# Side-chain replacements in a nanobody designed against arsenate reductase

The target was arsenate reductase from a Xanthomonadales bacterium.

Target sequence: MLTVYGIKQCDTCRKALKWLEAQGIDHRFHDFRVDGLSADLLQNWLGSPYAGKVVNRRSTTWRQLSDEQRQLEGAELVELLLERPTLIKRPVFTRDEIVAIGFKPAELAEL

Starting nanobody (both chains numbered sequentially): DVQLQASGGGSVQAGGSLRLSCVASQNISDLQYMGWYRQVPGSQRERVALIVNEEIAYAGSVEGRFTISRDNAKNSIYLQMNNLKPEDSAVYYCRAFLGVAYWGQGTQVTVSS

Structure prediction before any mutation:
Amino acid sequence: MLTVYGIKQCDTCRKALKWLEAQGIDHRFHDFRVDGLSADLLQNWLGSPYAGKVVNRRSTTWRQLSDEQRQLEGAELVELLLERPTLIKRPVFTRDEIVAIGFKPAELAEL
Amino acid sequence: DVQLQASGGGSVQAGGSLRLSCVASQNISDLQYMGWYRQVPGSQRERVALIVNEEIAYAGSVEGRFTISRDNAKNSIYLQMNNLKPEDSAVYYCRAFLGVAYWGQGTQVTVSS
């Protein structure tokens, strides 16, 4: 089962969900703001090969951070992401583990 | 709502020790993180110690002197503060996060020279 993590109001997430439906790909959506976001999940993502892609450094939320906040790691970064989930690059596609971050149809077609 | 009650503050001389306690109204294993924060009048609250599952972080100014711990059976976290300095004087707050942040009432720590 493909799980798509993100924020339902985000245009990129909407495009991804519409594309998956059009392809007939079975999936479920997990909204960070509505369905919650666990510390365990974030710790797993930050410990994975995708760790460098989890934070969206192009987001408005990123630009609002202090220099100290931008350098956080470990537990402190998890704390920040739980409080400010718009920092998380989205959508995140998983099958138990991350298989893709961001909506790129060519990459998703190979799943 | 998560309700938090902090205690254990007081007055000590520099070099002394205090142990703060914070009791939560629900199982702390259900919370996303907990921590200790402090505030000097006229300043923002600053993080002192943080526990997220098995990961712990400390502010640099307290590392090696303060220890955060938890006891799930008592729904509590603690802050053992050793080798206290006058600059550690502040109101100390415990904080929990479950979708939003919850704060305890503060407990005053005063360290005299």

All structures and effects on binding described here were computed by a structure prediction model, and none was measured.

(1) The first mutant carried Gln32Asp in CDR1. Gln32 had hydrogen-bonded to the backbone of target Leu37 and rested against target Leu82. The replacement raised predicted affinity, and this mutant became the parent. Asp32 kept the Leu82 contact, packed against target Ser38 and Ala39, and hydrogen-bonded to the Ala39 backbone. A short carboxylate often suits the exposed backbone amides at the start of a helix, which may explain the gain.

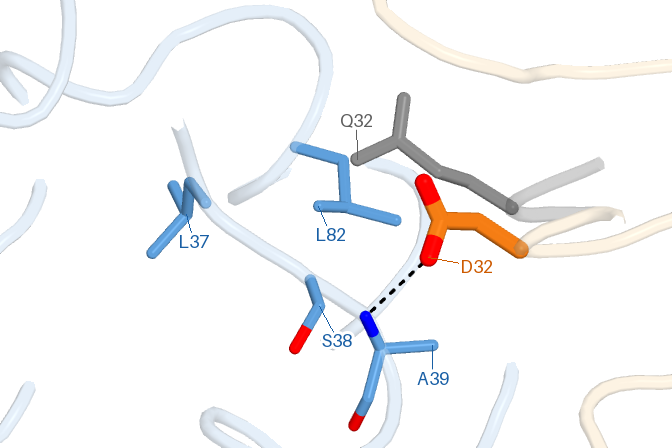
Gln32Asp near target Leu37, Ser38, Ala39 and Leu82, with the old side chain gray, the new one orange and target residues blue. The close-ups each come from a single predicted structure, whose polar contacts are dashed; the description keeps to bonds found in a majority of the models.

(2) Val52Leu was made in CDR2, where valine had touched target Ala75 and Val78 and hydrogen-bonded through its backbone to target Gln43. Per the model, it probably impaired recognition, and the parent was kept. Leu52 added contacts with target Ala39 and Gln43, and binder Glu55 gained a hydrogen bond to Gln43, but the backbone bond was lost. The extra packing apparently did not make up for it.

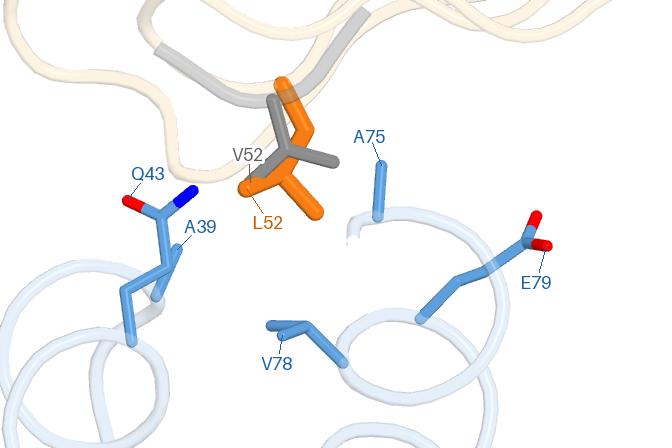
Val52Leu among target Ala39, Gln43, Ala75, Val78 and Glu79.

(3) Val52Leu was combined with Glu55Asp in CDR2 and Phe97Arg in CDR3. Glu55 had hydrogen-bonded to the backbone of target Ala75, and Phe97 had lain against target Leu82 and Glu83. In silico, affinity declined relative to the parent, which was retained. Asp55 bonded to target Gln43 instead, while Arg97 formed a salt bridge with Glu83 and a hydrogen bond to the Leu82 backbone. Leu52 again lacked its backbone bond, a possible cost that the new polar contacts did not offset.

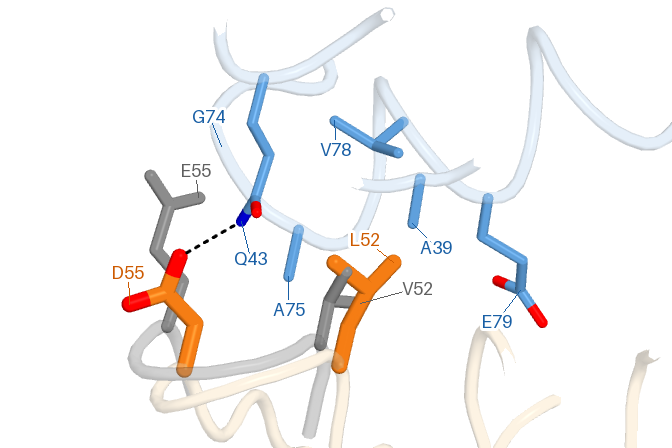
Val52Leu and Glu55Asp near target Gln43, Ala75 and Val78.

(4) Ala57Arg in CDR2 was paired with Arg95Asp in CDR3. Ala57 had sat against target Glu76, and Arg95 had formed salt bridges with target Glu79 and Glu83. The pair sharply lowered predicted affinity and was dropped. No reliable binding mode emerged. Aspartate facing two glutamates would be expected to repel them, and arginine may have been too large for position 57, but the effects were not separated.

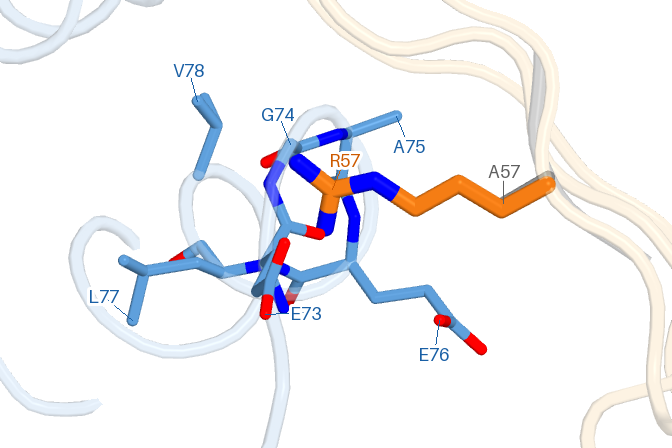
Ala57Arg near target Ala75 and Glu76, with the mutant laid onto the parent's pose.

(5) Val52Leu and Phe97Arg were combined with Asn53Arg in CDR2, where asparagine had hydrogen-bonded to target Asp40 and Gln43. According to the model, the set probably enhanced recognition, and it became the parent. Arg53 formed a salt bridge with Asp40 and lay along target Ala39 and Gln43. Leu52 extended its contacts to target Glu79, and Arg97 paired with target Glu83. Added positive charge plausibly suited this acidic surface. Comparison with mutant 3 pointed toward Arg53, although the two also differed at position 55.

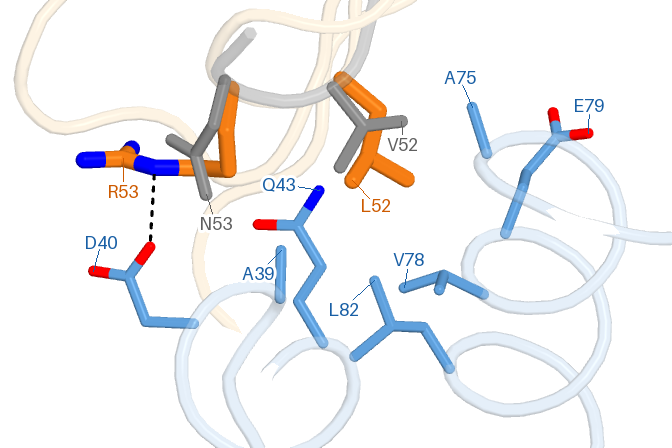
Val52Leu and Asn53Arg near target Ala39, Asp40, Gln43 and Val78.

(6) Asp32Tyr and Tyr33Lys changed adjacent CDR1 residues. Asp32 had bonded to the backbone of target Ala39, while Tyr33 had covered target Glu79, Leu82 and Glu83 and hydrogen-bonded to Glu83. Computed affinity fell far below that of the parent, which was kept. The complex could not be modelled with confidence. Lysine's favorable charge presumably could not compensate for losing both the aromatic ring and the short carboxylate.

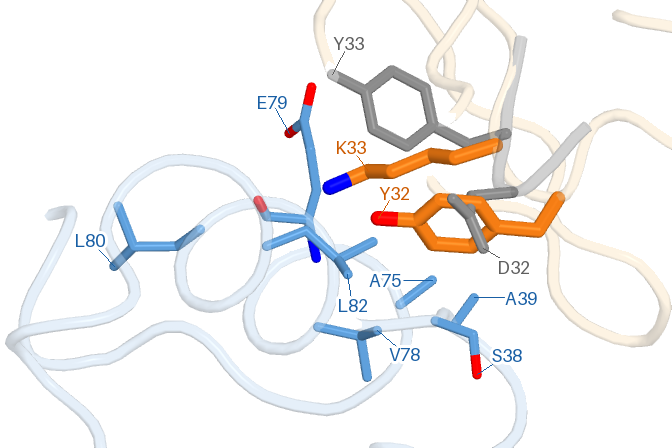
Asp32Tyr and Tyr33Lys near target Ser38, Ala39, Glu79 and Leu82, superimposed on the parent's pose.

(7) Leu31Phe in CDR1 was paired with Glu55Asp. Leu31 had made no stable contact with the target, whereas Glu55 had touched target Ala75 and bonded to its backbone. The pair increased predicted affinity, and both replacements were carried forward. Asp55 hydrogen-bonded to target Gln43, while Phe31 also lacked a stable contact. The new bond may have helped, but an indirect effect of Phe31 on its loop could not be excluded.

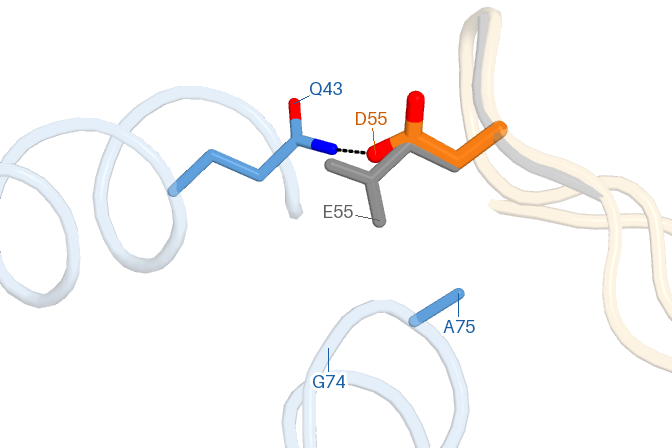
Glu55Asp near target Gln43, Gly74 and Ala75.

(8) Leu50Ser, Asp55Glu and Ala57Gly were made together in CDR2. The old residues had contacted target Ala75 and Glu79 (Leu50), Gln43 (Asp55) and Glu76 (Ala57). Per the model, recognition was probably severely impaired, so the parent stood. No dependable pose was obtained. Since earlier parents had accommodated Glu55, the loss of nonpolar packing at positions 50 and 57 was the likelier cause.

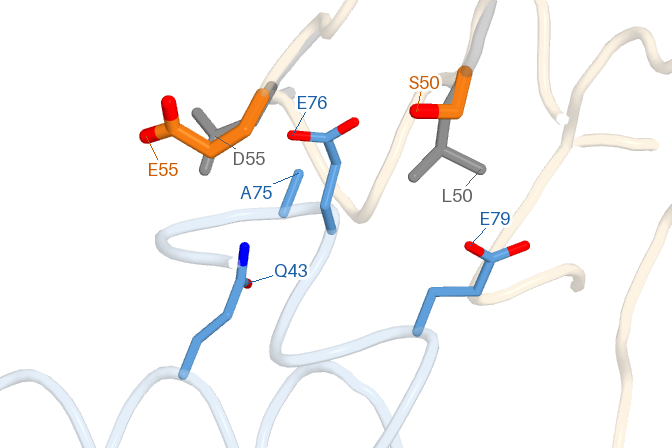
Leu50Ser and Asp55Glu near target Gln43, Ala75, Glu76 and Glu79, laid onto the parent's pose.

(9) The reversions Leu52Val and Arg97Phe were joined by Val100Ile in CDR3. Leu52 had spanned target Ala39, Gln43, Ala75, Val78 and Glu79, Arg97 had engaged target Leu82 and Glu83, and Val100 had no persistent contact. In silico, affinity declined steeply, and the mutant was discarded. Val52 regained its backbone bond to Gln43 but covered less surface, Phe97 touched only Leu82, and Ile100 formed no lasting contact. Binder Arg53 also lost contact with Ala39. Thinner packing and the missing Glu83 salt bridge may both have contributed.

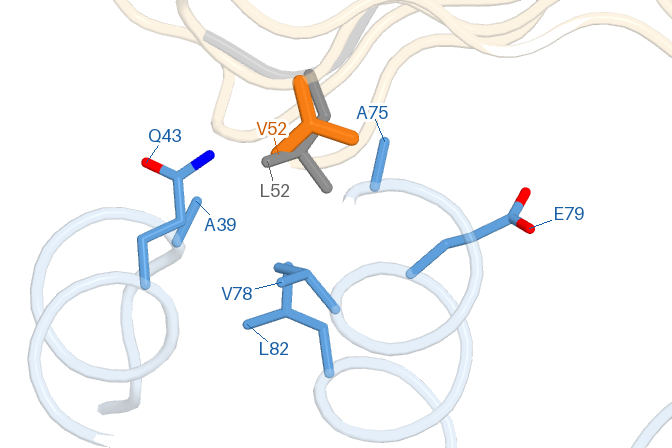
Leu52Val among target Ala39, Gln43, Ala75 and Val78.

(10) Tyr33Gly was paired with Asp55Glu. Tyr33 had lain across target Glu79, Leu82 and Glu83, and Asp55 had bonded to target Gln43. The pair greatly reduced predicted affinity and was not kept. The binder's placement became uncertain. As in mutant 6, removal of the tyrosine ring was a likely cause, although it was not tested alone.

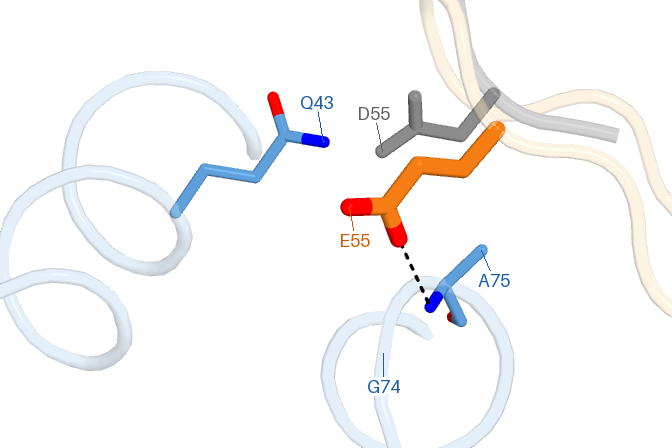
Asp55Glu near target Gln43, Gly74 and Ala75.

(11) Asp32Glu lengthened the side chain that had touched target Ser38, Ala39 and Leu82. The model indicated that it probably weakened recognition, and Asp32 was retained. Glu32 preserved the bond to the Ala39 backbone but lost Leu82, and binder Arg53 no longer packed against target Ala39 and Asp40. With glutamine also inferior here, the site appeared to favor a short side chain, and charge alone was insufficient.

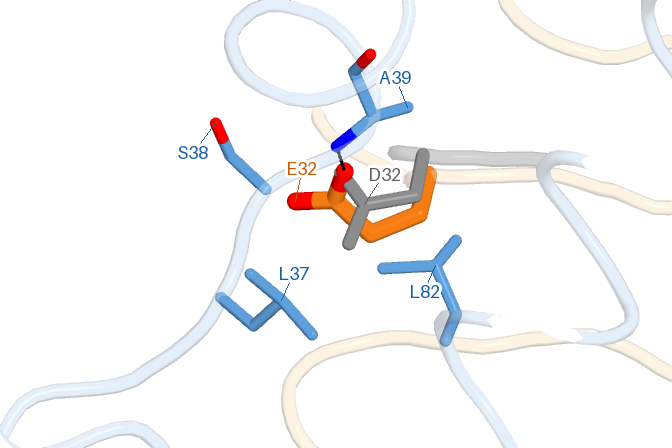
Asp32Glu near target Leu37, Ser38, Ala39 and Leu82.

(12) Ala101Tyr was made in CDR3, at a residue that had only grazed target Glu83. Computed affinity dropped far below that of the parent, which remained in place. Tyr101 packed against target Glu79, Leu82 and Glu83 and bonded to the Glu79 backbone. However, binder Asp32 and Tyr33 both lost contact with Leu82, and Asp32 also left target Ser38. The new ring seemed to gain its contacts by displacing CDR1.

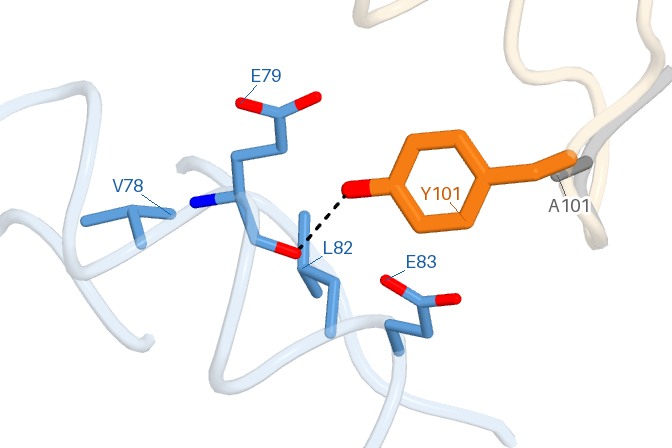
Ala101Tyr near target Val78, Glu79, Leu82 and Glu83.

(13) Tyr58Leu replaced a CDR2 residue in marginal contact with target Glu76. It left predicted affinity about unchanged, and the parent was kept. Leu58 made no stable contact with the target, consistent with a peripheral position that contributed little.

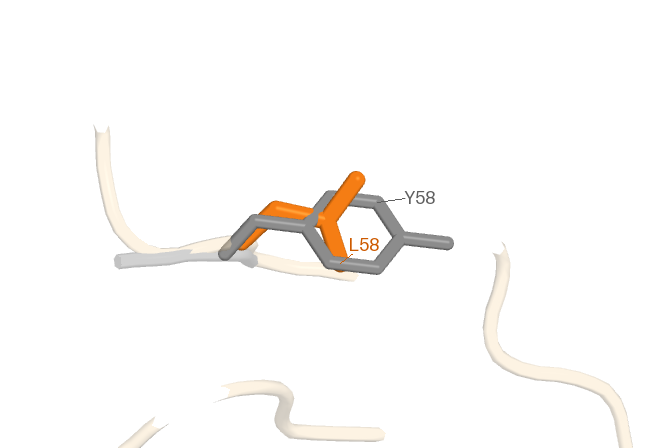
Tyr58Leu, with no target residue close enough to be drawn.

(14) Asp55Glu, Ala57Leu and Arg97Thr altered residues that had engaged target Gln43, Glu76, and Leu82 with Glu83, respectively. Per the model, the combination probably damaged recognition severely, and it was dropped. No trustworthy pose resulted. Threonine could not supply the Glu83 salt bridge, and leucine may have crowded Glu76, but the individual costs were unresolved.

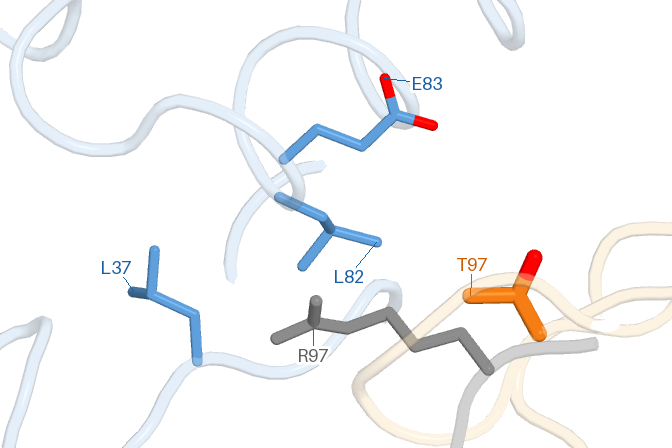
Arg97Thr near target Leu37, Leu82 and Glu83.

(15) Leu50Asn was tested alone, at the CDR2 residue that had rested on target Ala75 and Glu79. In silico, affinity declined sharply, and Leu50 was retained. The model found no convincing binding mode. Because asparagine is close to leucine in size but polar, the result suggested a need for a nonpolar side chain against this helix, in agreement with mutant 8.

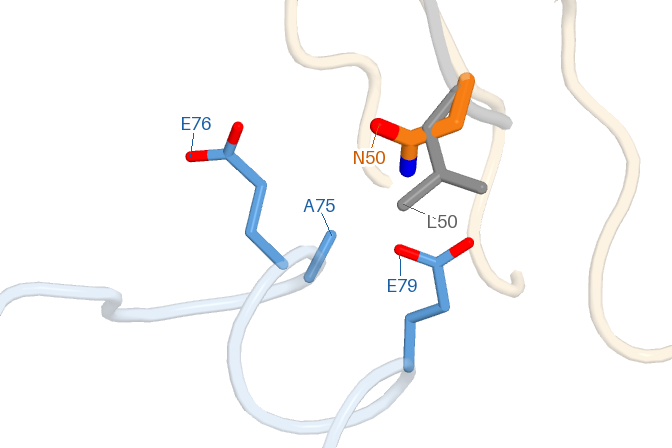
Leu50Asn near target Ala75, Glu76 and Glu79, superimposed on the parent's pose.

(16) Ala57Asn changed the small residue lying against target Glu76. It lowered predicted affinity substantially and was discarded. Asn57 still touched Glu76, and binder Arg47 lost only its packing against target Glu79, so the contacts did not explain the size of the drop. Together with the arginine, glycine and leucine mutants, it suggested a close fit suited to alanine's methyl group.

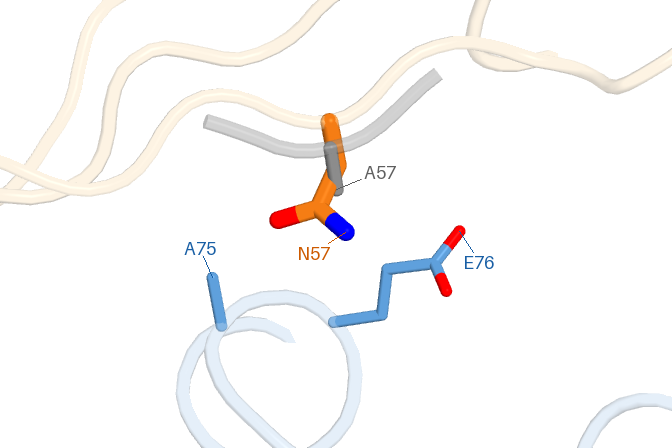
Ala57Asn near target Ala75 and Glu76.

(17) Leu52Val and Arg53Asn restored two starting residues. Leu52 had packed between the target helices bearing Gln43 and Val78, and Arg53 had formed a salt bridge with target Asp40. According to the model, recognition was probably impaired, and the parent stood. The original hydrogen bonds to Asp40 and Gln43 returned, but the salt bridge and both residues' contacts with target Ala39 were lost. Since leucine had been unfavorable beside Asn53, any benefit from it may have depended on Arg53.

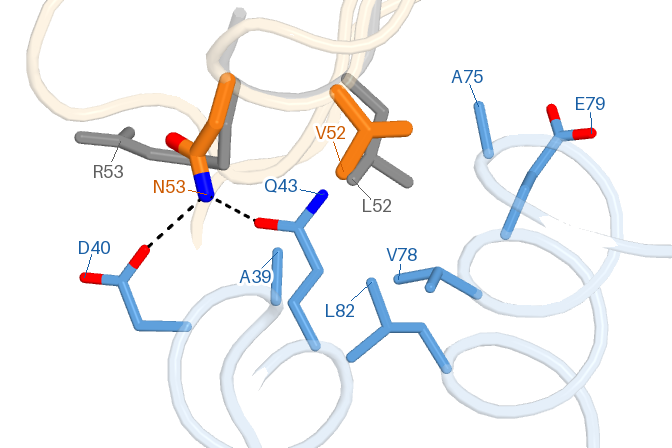
Leu52Val and Arg53Asn near target Ala39, Asp40, Gln43 and Val78.

(18) Asp32Gln was paired with Arg97Ala. Both old residues had touched target Leu82, with Asp32 also bonding to target Ala39 and Arg97 to target Glu83. Computed affinity fell far below that of the parent, and neither replacement was kept. The pose was unreliable. Glutamine had been inferior in the starting design but had still allowed a defined complex, so truncating Arg97 probably added to the loss.

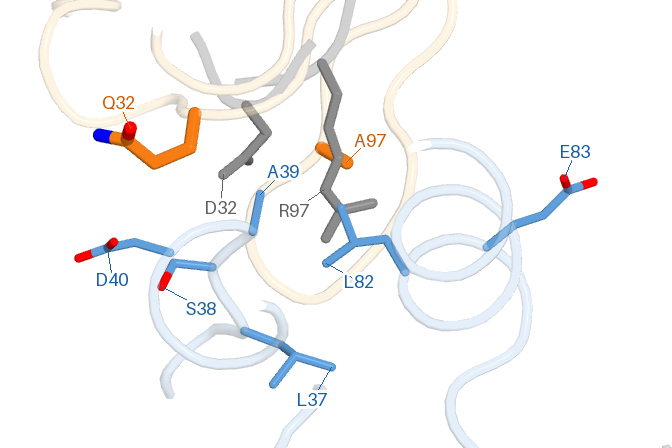
Asp32Gln and Arg97Ala near target Leu37, Ala39, Leu82 and Glu83.

(19) Leu52Phe and Arg97His changed the residue between the target helices and the one paired with target Glu83. The pair markedly reduced predicted affinity and was not adopted. No confident placement was obtained. Phenylalanine may have overfilled the space near target Ala75 and Val78, while histidine, shorter and mostly neutral, was probably a poor substitute for arginine.

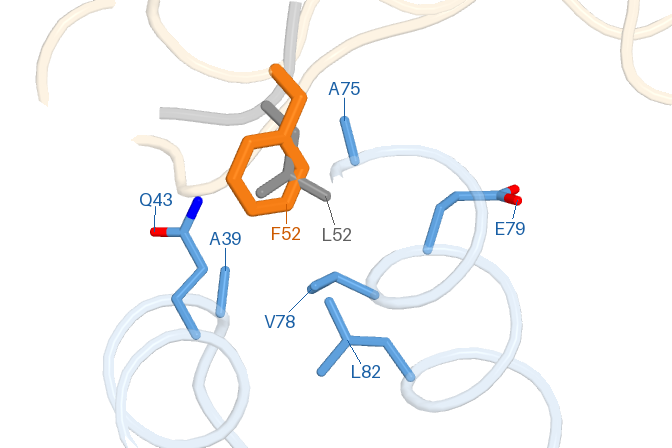
Leu52Phe among target Ala39, Gln43, Ala75, Val78 and Glu79.

The best design overall was mutant 7, which carried Leu31Phe, Gln32Asp, Val52Leu, Asn53Arg, Glu55Asp and Phe97Arg. Its predicted binding was far better than that of the starting nanobody, and its interface was modelled with confidence.

Final sequence: DVQLQASGGGSVQAGGSLRLSCVASQNISDFDYMGWYRQVPGSQRERVALILREDIAYAGSVEGRFTISRDNAKNSIYLQMNNLKPEDSAVYYCRARLGVAYWGQGTQVTVSS

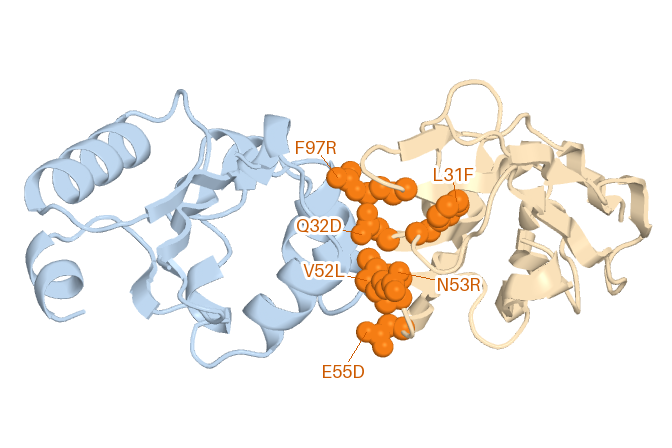
The final complex, with the target pale blue, the binder pale orange and side chains that differ from the start shown as orange spheres.

Overall, the predictions favored a binder that met this acidic, largely helical surface with arginines around a nonpolar center. Binder Arg53 paired with target Asp40, Arg95 with Glu79 and Glu83, and Arg97 with Glu83. In the framework, Arg47 paired with target Glu76 and Glu79 and Tyr37 hydrogen-bonded to Glu79, although neither was varied. Packing came from the binder's aromatic Tyr33 over target Leu82, aliphatic Leu50 against Ala75 and Glu79, and small Ala57 against Glu76, with Leu52 favored only in designs that also had Arg53. Short carboxylates suited the edges, with binder Asp32 at the backbone of target Ala39 and, less certainly, Asp55 at Gln43.

The predictions argued against a polar residue at binder position 50, a longer side chain at 32, departures from alanine at 57 and a bulky ring at 101. Combinations that removed Tyr33, Arg95 or Arg97 also fared poorly. Additional contacts were not in themselves favorable when they came at the expense of established ones.